# Mutating a minibinder against a Rickettsiales acylphosphatase

The target was an acylphosphatase from unclassified Rickettsiales.

Target sequence: MIRKRRNLKCTIFGKVQGVGFRAWVRKNAIKKNIYGWVMNNENGTVELEANGNDYELEGFLDDLKKGSFFSTVKKVEYKYIKFRKLDNFKIVTN

Starting binder sequence: NATLERIHEFLVFYFQDKPGLSDEEAERRAEAIMKVVRRIAASGEKTPEELFEELKAIGRALN

All structures and binding outcomes described here were predicted by computation, and none was measured in an experiment.

## 1. Gln16→Arg/Asp17→Leu

With Gln16→Arg/Asp17→Leu, the binder was predicted to hold the target far less firmly, so the starting sequence remained the working design. In the binder's first helix, Asp17 had rested against the target's Gly20 and formed a salt bridge with its Arg22, while Gln16 only grazed the target's Ala23 and Ile91. The variant could not be placed reliably on the target. Removing a negative charge and adding a positive one near the target's Arg22 was a plausible cause, though the two effects were not separated.

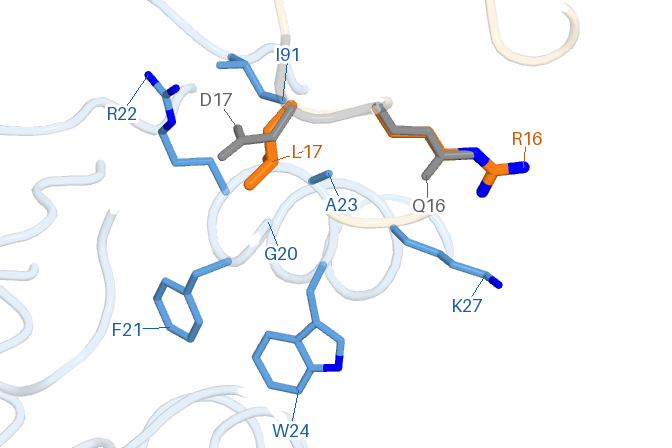
Gln16→Arg/Asp17→Leu overlaid on the earlier pose near the target's Gly20, Arg22 and Ala23, with old side chains gray, new ones orange and target residues blue. Each close-up shows one of several predicted models, with close polar atoms joined by dashes; the description keeps to bonds found in a majority of the models.

## 2. Phe13→Ile/Gln16→Arg

Next came Phe13→Ile/Gln16→Arg; relative to the working design, predicted binding deteriorated sharply, and the pair was dropped. The binder's Phe13, also in helix 1, had nestled among the target's Gly20, Ala23, Trp24, Lys27 and Phe70. No dependable complex emerged for the variant. A smaller, branched isoleucine probably could not replace the broad ring, but Arg16 may have shared the blame.

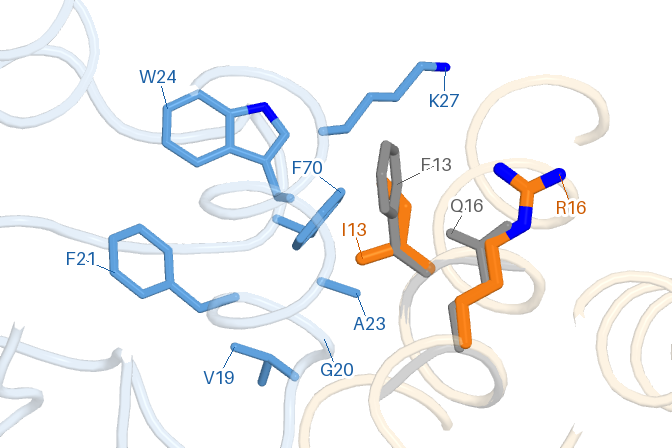
Phe13→Ile/Gln16→Arg superimposed on the earlier pose beside the target's Ala23, Trp24, Lys27 and Phe70.

## 3. Lys56→Leu

As for Lys56→Leu, the binder ended up binding far better in the prediction, and this became the working design. In the binder's third helix, Lys56 had only brushed the target's Val19 and Phe70, whereas leucine settled against Phe70. Both target residues are hydrophobic, so a nonpolar side chain likely suited them better than one ending in a charge that is costly to bury.

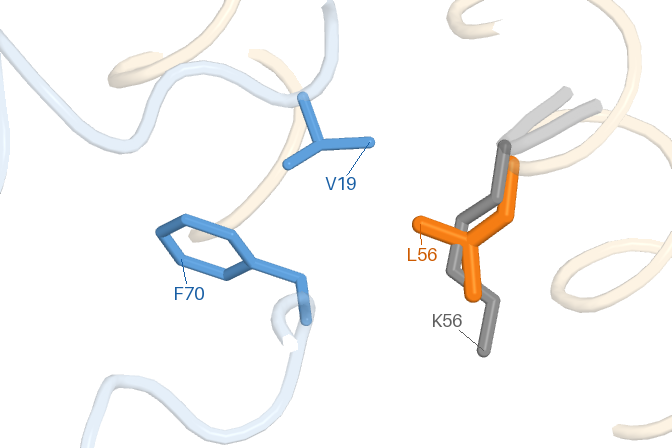
Lys56→Leu beside the target's Val19 and Phe70.

## 4. Ala2→Ile/Leu21→Ile

Ala2→Ile/Leu21→Ile, set against the working design, gave stronger predicted binding, and both loop mutations were carried forward. The binder's Ala2 had made no lasting contact, but Ile2 just reached the target's Phe69. Binder position 21 stayed off the interface, while Phe52 in helix 3 gained contact with the target's Phe70. Better coverage of the two target rings may have helped, although neither mutation could be credited alone.

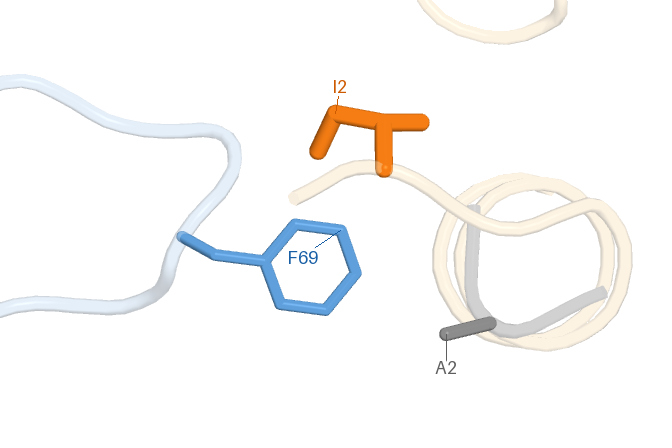
Ala2→Ile near the target's Phe69, with the old binder overlaid on the new pose.

## 5. Phe13→Asn

When Phe13→Asn was introduced, the modelled complex was far weaker, and phenylalanine stayed. The ring had spanned the target's Gly20, Ala23, Trp24, Lys27 and Phe70; with asparagine, no trustworthy binding arrangement was found. This single mutation isolated the importance of binder position 13, where a small polar amide presumably could not cover such a wide, largely nonpolar surface.

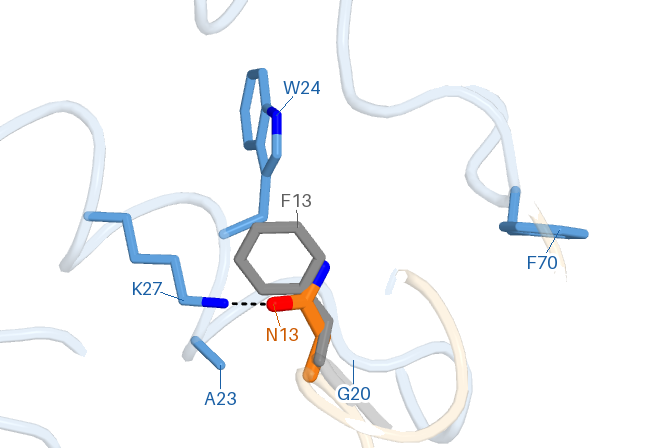
Phe13→Asn among the target's Gly20, Ala23, Trp24, Lys27 and Phe70.

## 6. Lys35→Arg/Gly59→Ala

With Lys35→Arg/Gly59→Ala, the binder was predicted to hold the target more firmly, and both mutations joined the working design. The contacts did not explain the gain. Binder position 35, in helix 2, had no persistent target contact, and position 59, in helix 3, skimmed the target's Gly18 before and after. Alanine favors helices more than glycine does, so a steadier helix was one possibility.

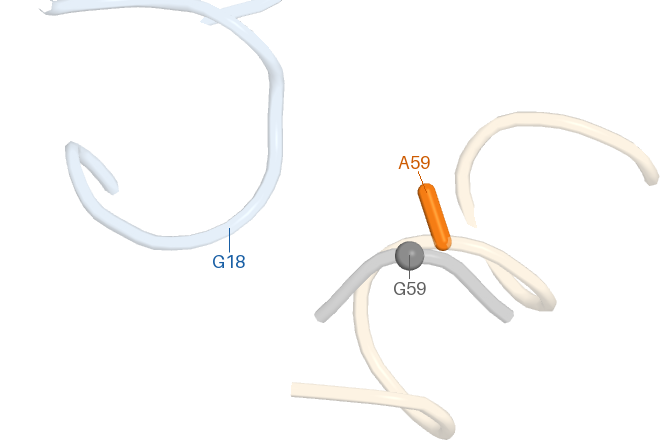
Gly59→Ala next to the target's Gly18.

## 7. Phe13→Met/Arg60→Gln

This trial tested Phe13→Met/Arg60→Gln; computed binding deteriorated greatly, and neither was kept. Methionine preserved most of the contacts of the binder's Phe13 but missed the target's Phe70. In helix 3, Arg60 had lain against the target's Lys15, whereas glutamine only grazed its Val19. The binder's Glu9 and Phe10 also lost the target's Phe69, and its Tyr14 lost the target's Val19. The ring may have seated helix 1 as a whole, though Gln60 could have contributed to the loss.

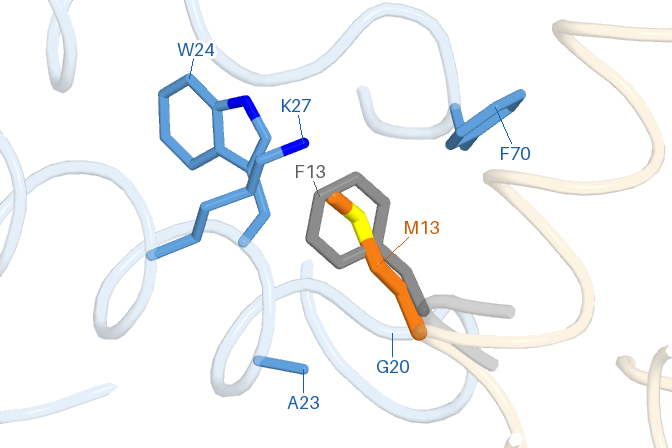
Phe13→Met with the target's Ala23, Trp24, Lys27 and Phe70.

## 8. Ile21→Leu/Leu56→Lys

As for Ile21→Leu/Leu56→Lys, predicted binding ended up far worse, so both reversions were discarded. The binder's Leu56 had by now been leaning on the target's Val19 and Phe70, while lysine kept only a faint touch on Phe70. The binder's Arg60 also left the vicinity of the target's Lys15. Binder position 21 again made no steady contact, which, together with trial 3, pointed to Leu56 as the main loss.

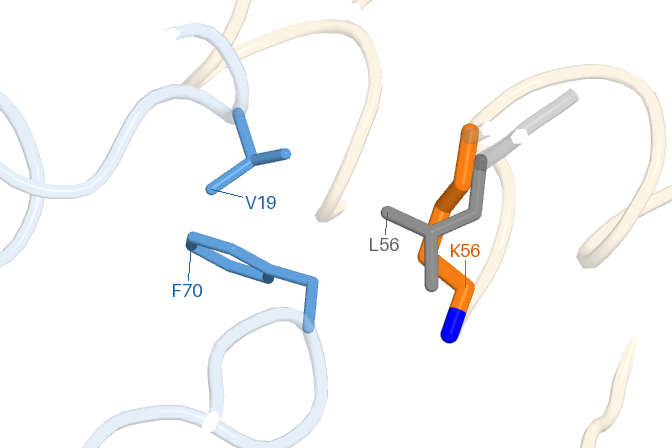
Leu56→Lys facing the target's Val19 and Phe70.

## 9. Gln16→Lys/Asp17→Glu

Compared with the working design, Gln16→Lys/Asp17→Glu was predicted to bind far more weakly and was set aside. Binder position 16 still brushed the target's Ala23. Asp17 had made a salt bridge and a backbone hydrogen bond with the target's Arg22; glutamate kept the bridge and hydrogen-bonded to the target backbone from Gly20 through Ala23. Yet the binder's Glu9 and Phe10 came away from the target's Phe69, and its Tyr14 from the target's Val19. The longer acid or the added positive charge may have shifted helix 1, outweighing the richer local bonding.

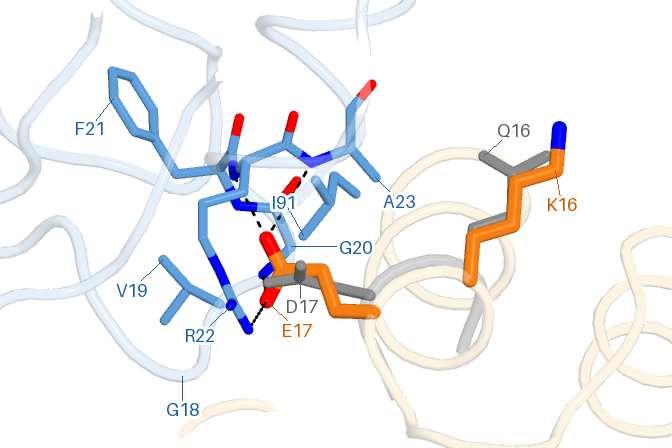
Gln16→Lys/Asp17→Glu near the target's Gly20, Phe21, Arg22 and Ala23.

## 10. Phe10→Trp/Ala59→Gly

When Phe10→Trp/Ala59→Gly was introduced, the predicted complex was weaker, and the working design stood. In binder helix 1, Phe10 had contacted the target's Val19, Phe69 and Phe70. Tryptophan stayed against both rings but traded packing on Val19 for a hydrogen bond to its backbone. Gly59 grazed the target's Gly18 as alanine had. Either the bulkier ring or a more flexible helix 3 could have been responsible.

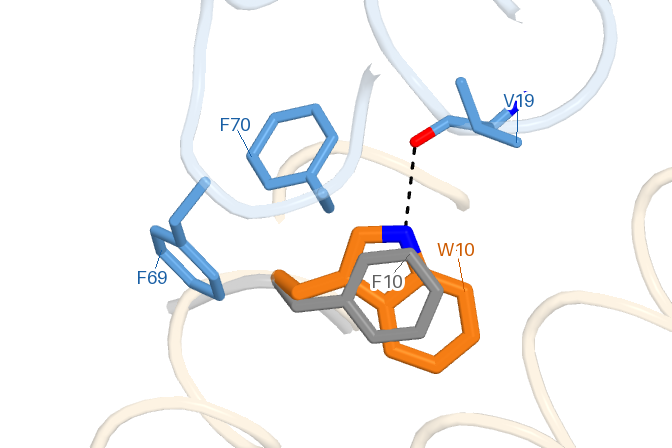
Phe10→Trp amid the target's Val19, Phe69 and Phe70.

## 11. Arg6→Gln

With Arg6→Gln, the binder was expected to hold the target about as firmly, and arginine was retained. Both side chains reached from helix 1 to lie against the target's Phe69, suggesting that this contact did not need a positive charge.

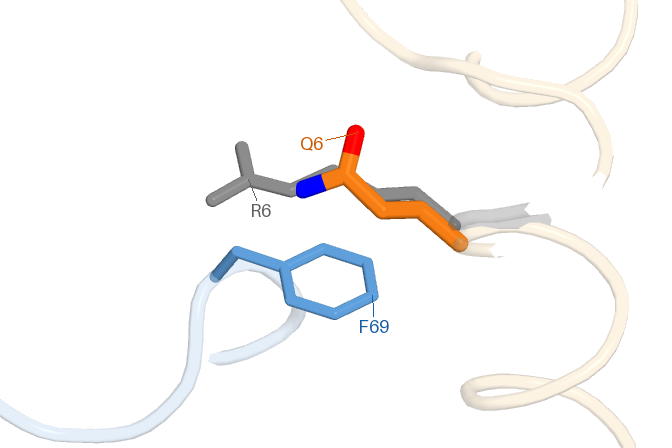
Arg6→Gln beside the target's Phe69.

## 12. Ile2→Ala/Gln16→Ala

Then came Ile2→Ala/Gln16→Ala; relative to the working design, modelled binding deteriorated, and the pair was rejected. Shortening the binder's Ile2 removed its light touch on the target's Phe69. Ala16 still skimmed the target's Ala23 and now its Ile91 too. The result fitted a role for Ile2, as in trial 4, without excluding one for Gln16.

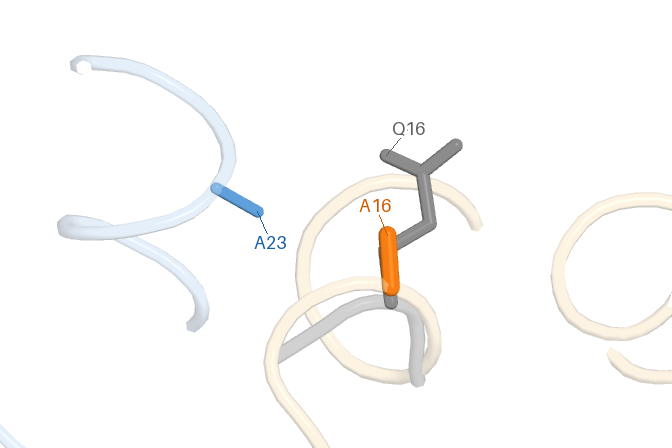
Gln16→Ala near the target's Ala23.

## 13. Arg38→Asp/Arg60→Glu

As for Arg38→Asp/Arg60→Glu, the binder was predicted to bind about as well as before, and neither mutation was adopted. Binder position 38, in helix 2, stayed clear of the interface. Arg60 had pressed against the target's similarly charged Lys15, whereas glutamate only brushed that lysine and the target's Val19, forming no salt bridge. Any relief from repulsion may have been offset by poorer packing.

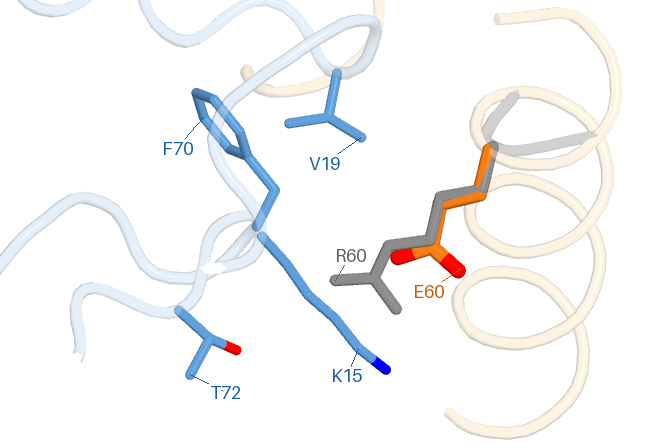
Arg60→Glu with the target's Lys15, Val19, Phe70 and Thr72.

## 14. Phe52→Ile/Arg60→Glu

Against the working design, Phe52→Ile/Arg60→Glu gave far weaker computed binding and was dropped. The binder's Phe52 had bridged the target's Phe69 and Phe70, but isoleucine reached only Phe70, and Glu60 made no lasting contact. The binder's Glu9 and Phe10 lost the target's Phe69, and its Phe13 lost the target's Phe70, although its Asp23 gained a salt bridge to the target's Arg26. Since Glu60 had been tolerated in trial 13, the missing ring was the likelier cause.

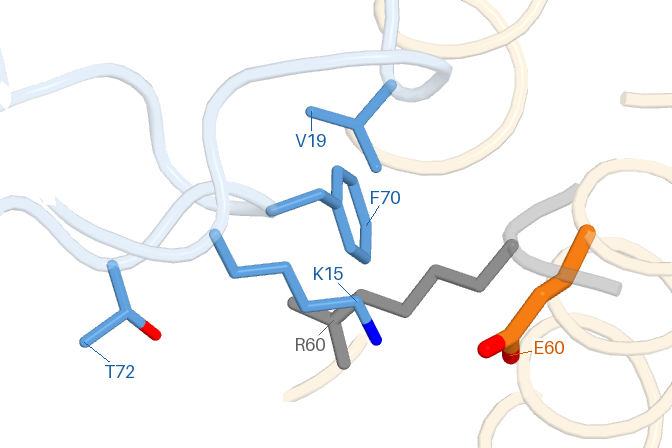
Arg60→Glu in this variant, near the target's Lys15, Val19, Phe70 and Thr72.

## 15. Phe52→Val

When Phe52→Val was introduced alone, the modelled complex was far weaker, so Phe52 remained. Valine touched the target's Phe70 but not its Phe69. The same helix 1 contacts disappeared as in trial 14, and the same new salt bridge failed to compensate. The large ring apparently supported an aromatic cluster joining binder helices 1 and 3 to the target.

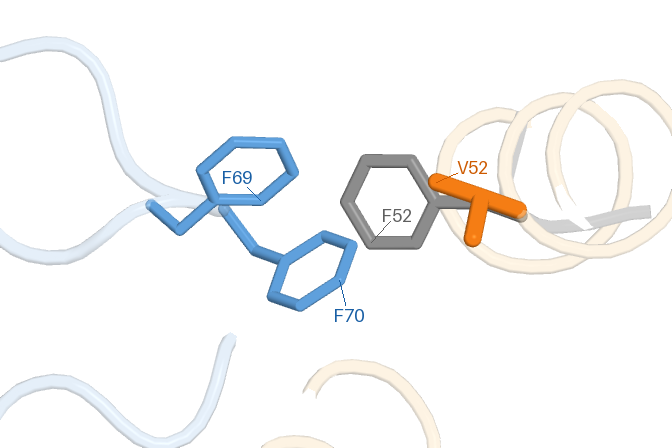
Phe52→Val opposite the target's Phe69 and Phe70.

## 16. Ile2→Leu/Asp17→Glu

With Ile2→Leu/Asp17→Glu, the binder was predicted to hold the target less firmly, and the working design was unchanged. Leu2 lost isoleucine's glancing contact with the target's Phe69. Glu17 again kept the salt bridge to the target's Arg22 and bonded to the surrounding backbone, and the binder's Asp23 paired with the target's Arg26. As in trial 9, extra polar contacts brought no predicted gain, though glutamate was never tested alone.

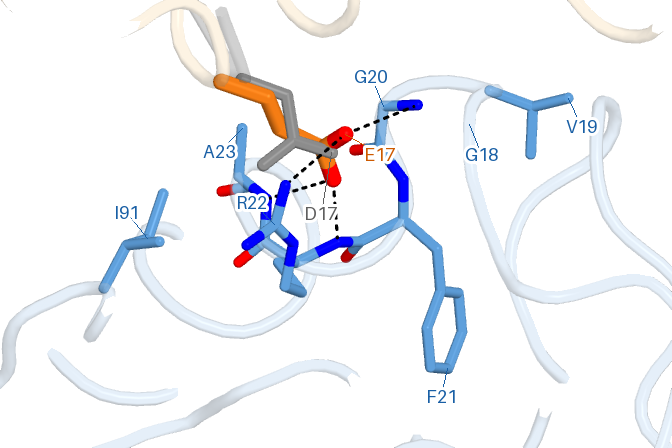
Asp17→Glu beside the target's Gly20, Phe21, Arg22 and Ala23.

## The final design and what the target favored

The best design came from trial 6 and carried Ala2→Ile/Leu21→Ile/Lys35→Arg/Lys56→Leu/Gly59→Ala. It was predicted to bind far better than the start, with a confidently modelled interface.

Final binder sequence: NITLERIHEFLVFYFQDKPGISDEEAERRAEAIMRVVRRIAASGEKTPEELFEELLAIARALN

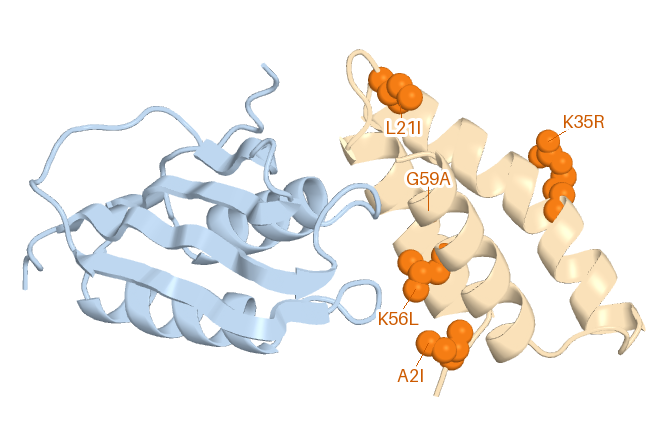
The final complex, with the target pale blue, the binder pale orange and side chains that differ from the start as orange spheres.

The predictions favored a hydrophobic binder face over the target's Val19, Phe69 and Phe70. The clearest preferences were phenylalanine at binder positions 13 and 52 and leucine at 56, with Phe10 and Tyr14 completing that face. Beside it, they favored keeping the binder's Asp17 paired with the target's Arg22. The binder's Ile2 and Ala59 appeared helpful, though only in paired mutations, while positions 6, 38 and 60 tolerated changes in charge.

The predictions argued against smaller, nonaromatic side chains at binder positions 13 and 52, and against lysine at 56. Positive charge at 16 and replacements of Asp17 also fared poorly, always alongside another mutation. Overall, they favored keeping the aromatic cluster intact over adding hydrogen bonds or salt bridges around it.